# Reading a minibinder's interface with an EthD domain, one swap at a time

The starting design was a 64-residue minibinder that laid its beta strands against an EthD domain-containing protein from Pseudomonadota. Every structure and every statement about binding here comes from computational prediction, not measurement.

Target sequence: MIKALAFIHKKSQITDSEFEEYYETHHAPLAQSLLNFEYYERNYINSNLCPLYPSLGSISIFKYESKKSLAIVGEQMASNAGDTLRKDELNFMNVEENFHVLTNSSEISTKTYSKKIFLIARDKNGLKFLDKFSCIQKISDNLIADDKKMVAIPEYGINADATINDIELIIDEFPQIILAKTIS

Starting binder: MSYIRITISRMEDFVVVEIYVHLSNGDRKYFFIFGDGEELSEEEKEKLLSALKEAVELVKEDEQ

Predicted starting complex, target first:
Amino acid sequence: MIKALAFIHKKSQITDSEFEEYYETHHAPLAQSLLNFEYYERNYINSNLCPLYPSLGSISIFKYESKKSLAIVGEQMASNAGDTLRKDELNFMNVEENFHVLTNSSEISTKTYSKKIFLIARDKNGLKFLDKFSCIQKISDNLIADDKKMVAIPEYGINADATINDIELIIDEFPQIILAKTIS
Amino acid sequence: MSYIRITISRMEDFVVVEIYVHLSNGDRKYFFIFGDGEELSEEEKEKLLSALKEAVELVKEDEQ
Repeated sequence: MIKALAFIHKKSQITDSEFEEYYETHHAPLAQSLLNFEYYERNYINSNLCPLYPSLGSISIFKYESKKSLAIVGEQMASNAGDTLRKDELNFMNVEENFHVLTNSSEISTKTYSKKIFLIARDKNGLKFLDKFSCIQKISDNLIADDKKMVAIPEYGINADATINDIELIIDEFPQIILAKTIS
Repeated sequence: MSYIRITISRMEDFVVVEIYVHLSNGDRKYFFIFGDGEELSEEEKEKLLSALKEAVELVKEDEQ
């Protein structure tokens, strides 16, 4: 399983709600019509709860079963289909800030979650910071293939019975987490 | 302002190279997957070099 995590930044002066609405109603359907990807998930960020990432709008996830699957979509993105998508990005993204990483991931949990927590781990200690919290479950370490600034992006699903207080305790201890609402 | 961003991802048995070119009149993207990981063939080197030369020329034309 090859997994791409795309860090998508909001265009200046648009709100979280405006970003999500445009992405879900216009950009994501456009991408689904132009690309042959197998899995496409958007994790929308509440900027009020993620103060270290004020312009981050989403972490979007693509999954590829094989090198061949990755090549098909990668070539589409380098073609006229990709040109169409890049033009649409200018309507709601700050493209200059955007980046993505490829990871080799083993999924620890196959459960579907409506809310997730991400952490950018710059060393191996960061992989374990959130493991102590029982209200969340690790989905993957998301080990980065080749980026010396980031080692991994640990990904956790939030249990359906987690309370607001449970999540606030995590934020209080680790204000660098990225809390997201998942749509796929 | 125009720029070139190069991303290299080393997977277990292949390498992905992505070249993103930001231009005032629109963006361009090049995508390569090279096999066996460690060394590029002469043909693979030529394809990559050609793309990089084109990207540099596009940026130069855009900025003068």

The binder's Phe14, Phe31 and Ile33 covered a helical stretch of the target comprising Lys67, Leu70, Ala71 and Gly74. Its Ser9, Met11 and Val16 gathered around the target's Leu102, while Arg5 and Glu18 hydrogen-bonded to the target's Glu96 backbone and His100, respectively. Each swap below was made in the binder and compared with the baseline, the best design up to that point.

## 1. Lysine 29 to arginine

Swapping lysine 29 for arginine was predicted to impair binding severely. On the third strand, the lysine had only grazed the target's Met77, Ala78, Arg86 and His100. The arginine brought its positive charge near target Arg86, a possible source of repulsion, and binder Phe31 moved from target Ala71 to Leu70.

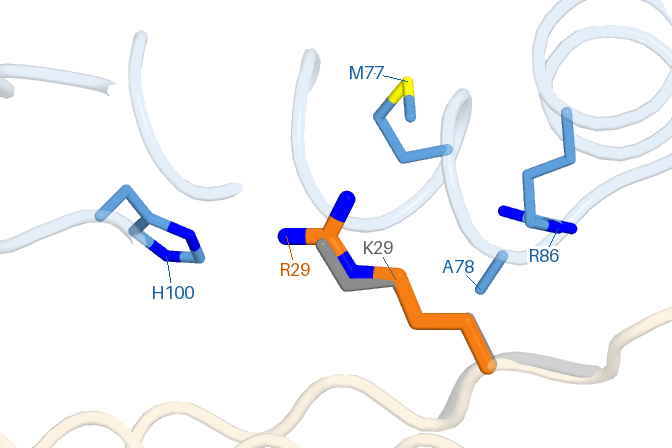
Lysine 29 to arginine, with the old side chain in gray, the new in orange, and target Met77, Ala78, Arg86 and His100 in blue. Throughout, dashed lines are the polar contacts of just the one model drawn; the description keeps to bonds found in a majority of the models.

## 2. Arginine 5 to leucine

Changing arginine 5 to leucine left predicted binding about the same. This first-strand position lost its hydrogen bond to the target's Glu96 backbone and gained no lasting contact, suggesting the bond was dispensable. Arginine stayed.

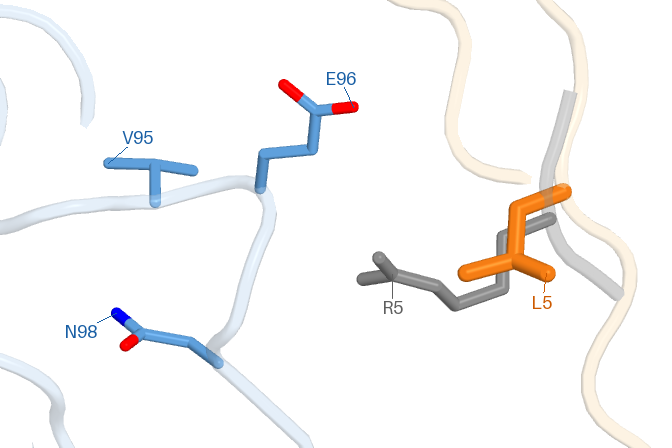
Arginine 5 to leucine, beside target Val95, Glu96 and Asn98.

## 3. Isoleucine 8 to leucine

The calculation was indifferent to swapping isoleucine 8 for leucine. The first-strand isoleucine had merely brushed target Asp146, and leucine made no steady contact, so little was at stake. The baseline stood.

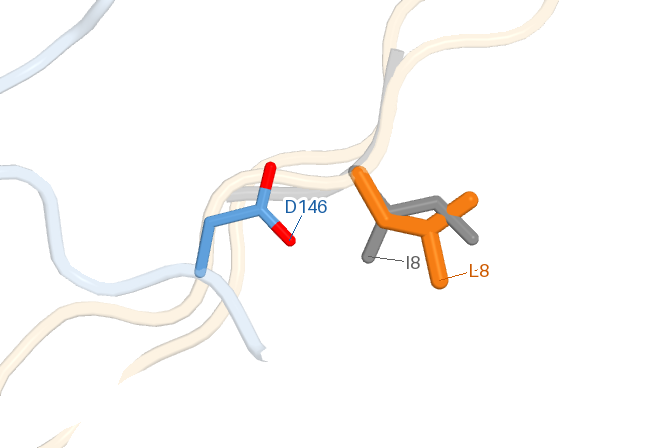
Isoleucine 8 to leucine, near target Asp146.

## 4. Phenylalanine 31 to histidine

Phenylalanine 31 to histidine was strongly disfavored by the calculation. The phenyl ring had reached from the third strand across target Ala71 and Gly74, whereas histidine kept only Gly74. Such small residues leave a flat, nonpolar surface, which a smaller, more polar ring probably covered less well.

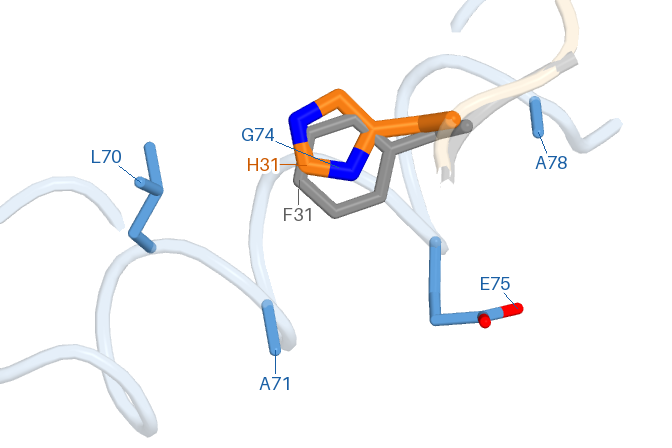
Phenylalanine 31 to histidine, against target Leu70, Ala71, Gly74, Glu75 and Ala78.

## 5. Lysine 29 to asparagine

With lysine 29 changed to asparagine, the design was much less likely to bind, by the model. Asparagine still skimmed target Met77, Ala78 and Arg86 but no longer reached His100. As with arginine, binder Phe31 traded target Ala71 for Leu70. Since asparagine is neutral, disturbed packing fit both results better than repulsion did.

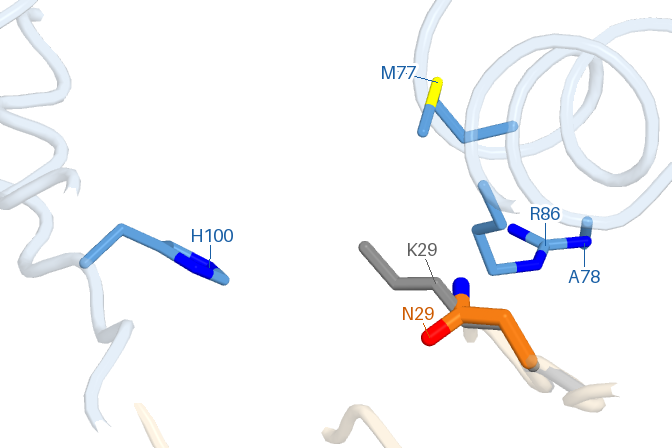
Lysine 29 to asparagine, with target Met77, Ala78, Arg86 and His100.

## 6. Aspartate 27 to serine

Swapping aspartate 27 for serine was predicted to improve binding. At the start of the third strand, aspartate had made glancing contact with target Asp83 and Arg86. Serine hydrogen-bonded to Arg86, and binder Met11 picked up target Thr103. Removing a negative charge near Asp83 may also have helped. This became the baseline.

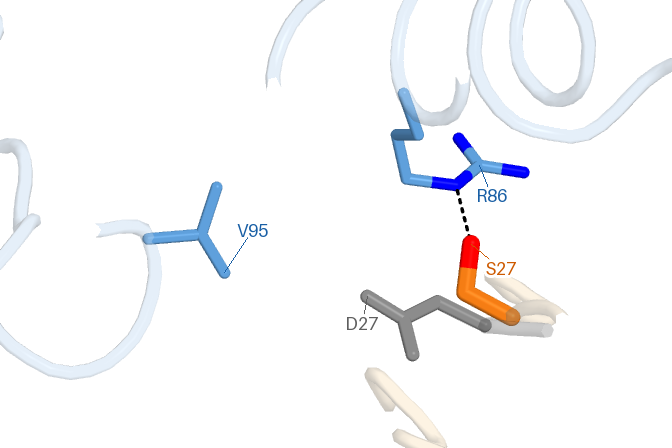
Aspartate 27 to serine, near target Arg86 and Val95.

## 7. Serine 27 to lysine

Serine 27 to lysine was computed to be favorable and was carried forward. Lysine gave up the bond to target Arg86 and held no steady contact, but the binder shifted. Its Asp13 gained a salt bridge and a backbone hydrogen bond with target Lys67, and its Arg28 bonded to the target's Arg86 backbone. Meanwhile binder Tyr20 left target Arg86, and binder Phe31 left target Ala71 and Gly74. The benefit apparently came through the new pose, and perhaps through position 27 again lacking a negative charge.

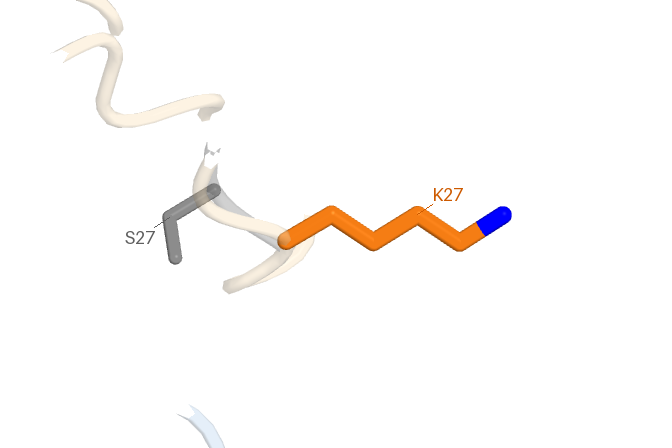
Serine 27 to lysine, with the old binder laid onto the new pose and no target residue close enough to draw.

## 8. Valine 16 to isoleucine

Changing valine 16 to isoleucine was expected to reduce affinity sharply. The second-strand valine had lightly touched target Leu70 and Leu102. With isoleucine, the model could not place the binder reliably. There may have been no room for an extra carbon, though no pose was available to confirm that.

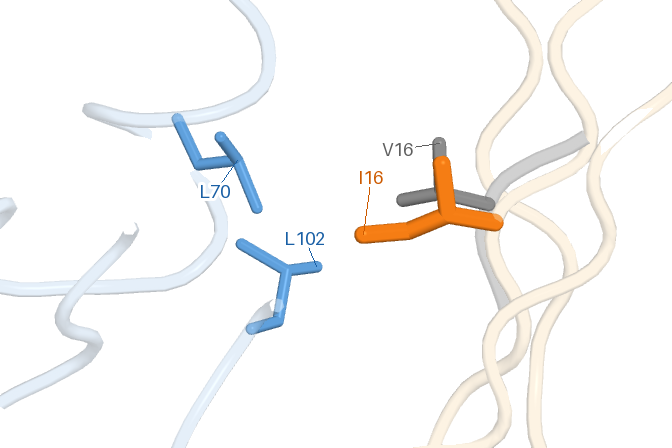
Valine 16 to isoleucine, with target Leu70 and Leu102.

## 9. Histidine 22 to phenylalanine

Histidine 22 to phenylalanine was computed to be highly unfavorable. Either ring only grazed target Val95 from the second strand, so local contacts explained little. The pose moved, however, breaking the links from binder Asp13 to target Lys67 and from binder Arg28 to the target's Arg86 backbone. New contacts from binder Lys27 to target Arg86 and Glu89, and binder Phe31 to target Ala71, evidently did not compensate.

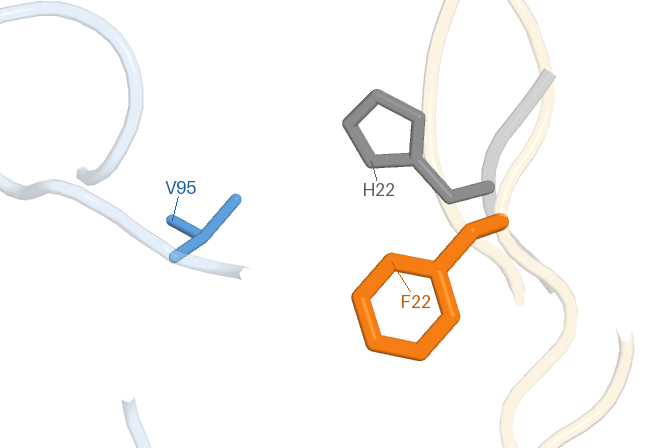
Histidine 22 to phenylalanine, next to target Val95.

## 10. Arginine 28 to glutamine

Replacing arginine 28 with glutamine made little difference to predicted binding. The third-strand arginine had bonded to the target's Arg86 backbone, lain against Arg86, Leu90 and Val95, and formed a salt bridge with Glu89. Glutamine lost Glu89 and Val95 but added a bond to the target's Lys87 backbone, while binder Tyr20 regained target Arg86. The trade seemed even, and arginine stayed.

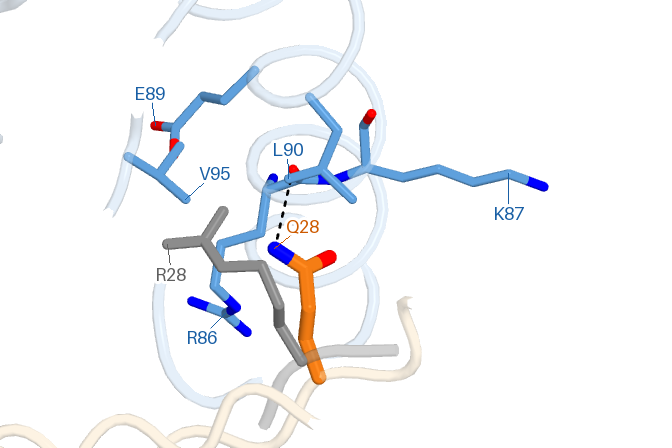
Arginine 28 to glutamine, among target Arg86, Lys87, Glu89, Leu90 and Val95.

## 11. Histidine 22 to leucine

The swap of histidine 22 to leucine was computed to be roughly neutral and was not kept. Leucine rested against target Glu96, where histidine had brushed Val95. Since leucine was tolerated, phenylalanine's trouble probably lay in size or shape rather than hydrophobicity.

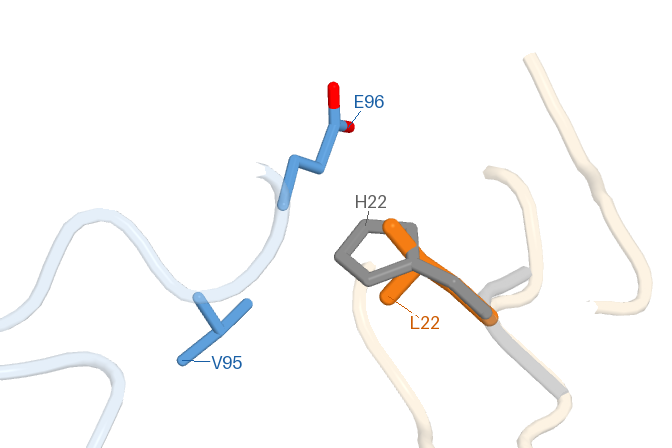
Histidine 22 to leucine, beside target Val95 and Glu96.

## 12. Valine 56 to isoleucine

Valine 56 to isoleucine left the design about as likely to bind, by the model. Neither residue, sitting in the binder's helix, made steady contact with the target. The baseline was unchanged.

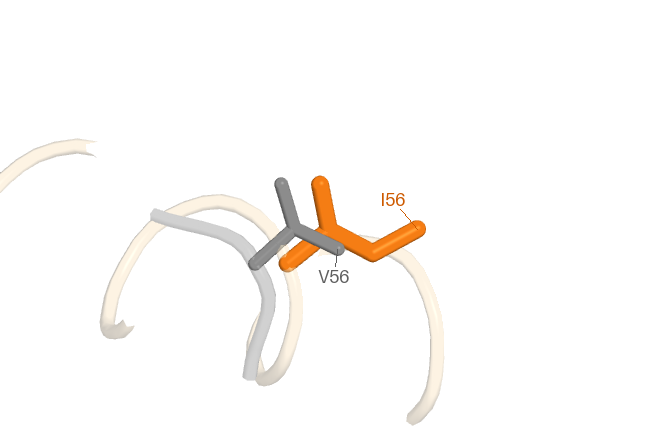
Valine 56 to isoleucine, with no target residue close enough to draw.

## 13. Lysine 29 to aspartate

The calculation heavily disfavored swapping lysine 29 for aspartate. Both residues just skimmed target Arg86, and the opposite charge brought no salt bridge. Positive, neutral and negative replacements had now all fared badly, for reasons the contacts did not settle.

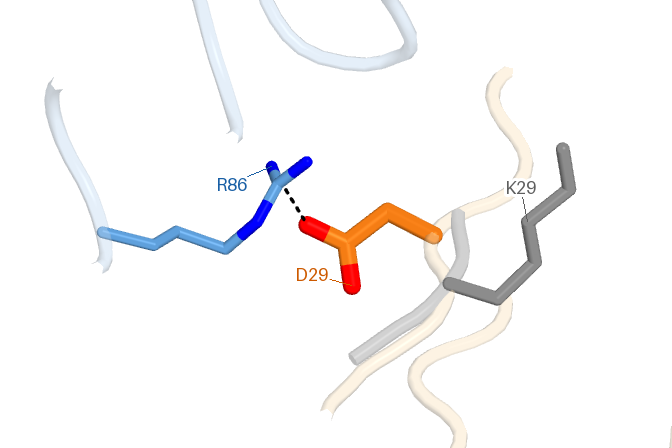
Lysine 29 to aspartate near target Arg86, with the old binder laid onto the new pose.

## 14. Serine 9 to threonine

Serine 9 to threonine was predicted to impair binding greatly. Both sat against target Leu102 from the first strand, but the added methyl group may have nudged the binder aside. In the shifted pose, binder Asp13 lost target Lys67 and binder Tyr3 lost target Glu96. Binder Met11, Phe31 and Ile33 gained target Ala145, Gly74 and Lys67, respectively, apparently too little in return.

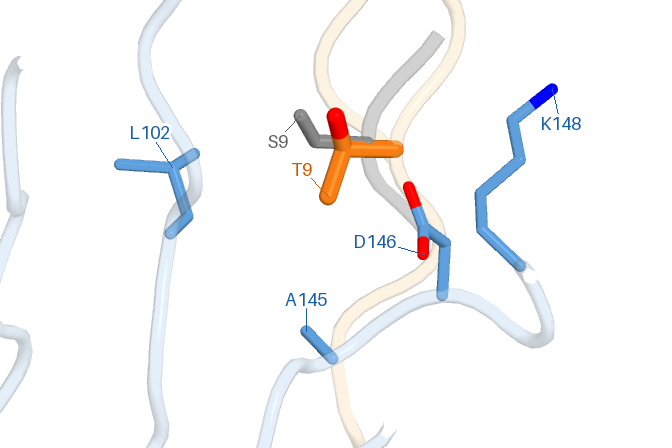
Serine 9 to threonine, with target Leu102, Ala145, Asp146 and Lys148.

## 15. Leucine 49 to arginine

Changing leucine 49 to arginine was expected to reduce affinity substantially. Neither residue held a target contact, so a charge in this helix may have disturbed the binder's own core. The pose shifted, and binder Asp13 and Arg28 lost their bonds to target Lys67 and Arg86. Binder Tyr20 settled on target His100, and binder Phe31 returned to target Ala71 and Gly74.

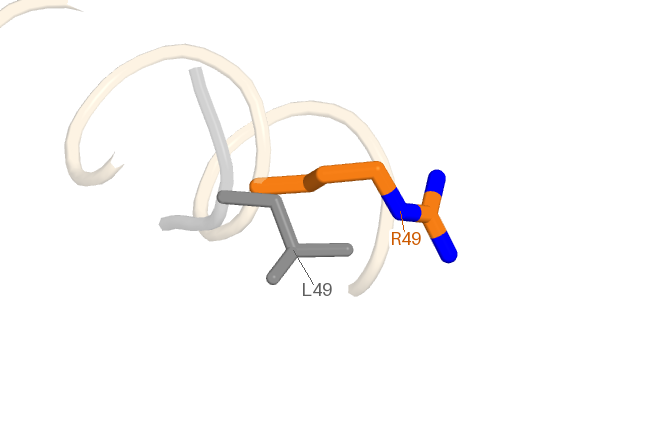
Leucine 49 to arginine, with no target residue close enough to draw.

## 16. Tyrosine 3 to valine

Tyrosine 3 to valine had little predicted effect on binding and was not kept. The first-strand ring had leaned on target Glu96, while the shorter valine made no lasting contact. Again, touching Glu96 appeared optional.

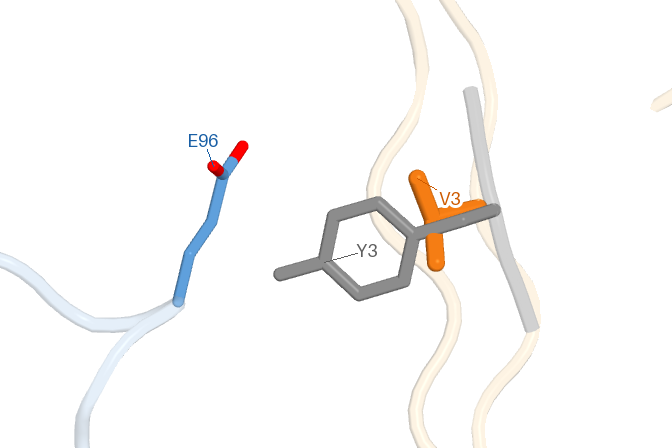
Tyrosine 3 to valine, near target Glu96.

## 17. Arginine 28 to leucine

Swapping arginine 28 for leucine was neither favored nor disfavored by the calculation. Leucine lost target Glu89, Leu90 and Val95 but still lay against Arg86 and hydrogen-bonded to it through the backbone. Binder Met11 and His22 gained target Ala145 and Glu96, respectively. As with glutamine, the salt bridge seemed expendable, and the baseline stood.

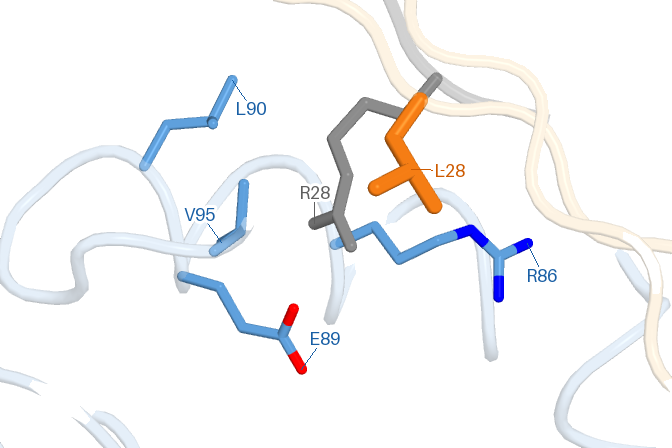
Arginine 28 to leucine, among target Arg86, Glu89, Leu90 and Val95.

## What this target wants

The best design was number 7, which differed from the start only by aspartate 27 to lysine, reached through serine. It was predicted to bind far better than the start, with a confidently modelled interface.

Final binder: MSYIRITISRMEDFVVVEIYVHLSNGKRKYFFIFGDGEELSEEEKEKLLSALKEAVELVKEDEQ

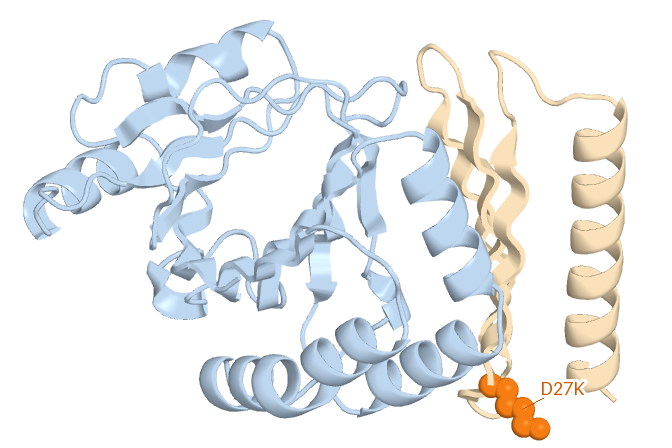
The final complex, with the target in pale blue, the binder in pale orange and the changed side chain as orange spheres.

The predictions favored aromatic cover for the target's helical surface from Lys67 to Ala78. In the final pose, binder Phe14, Tyr30, Phe32 and Phe34 supplied it, the last three taking over from Phe31 and Ile33, though none of the four was swapped.

Acidic binder residues, Asp13 and Asp36, paired with target Lys67, and the Asp13 link vanished in several strongly disfavored designs. Binder Glu18 kept its hydrogen bond to target His100. At binder position 28, arginine, glutamine and leucine all served, each keeping a hydrogen bond with target Arg86. Position 27 did best with lysine and worst with aspartate, while contacts with target Glu96 mattered little.

Around target Leu102, the predictions favored keeping binder Ser9 and Val16 small. They also argued against replacing binder Lys29, putting phenylalanine at 22 or arginine at 49, and, in the starting pose, putting histidine at 31.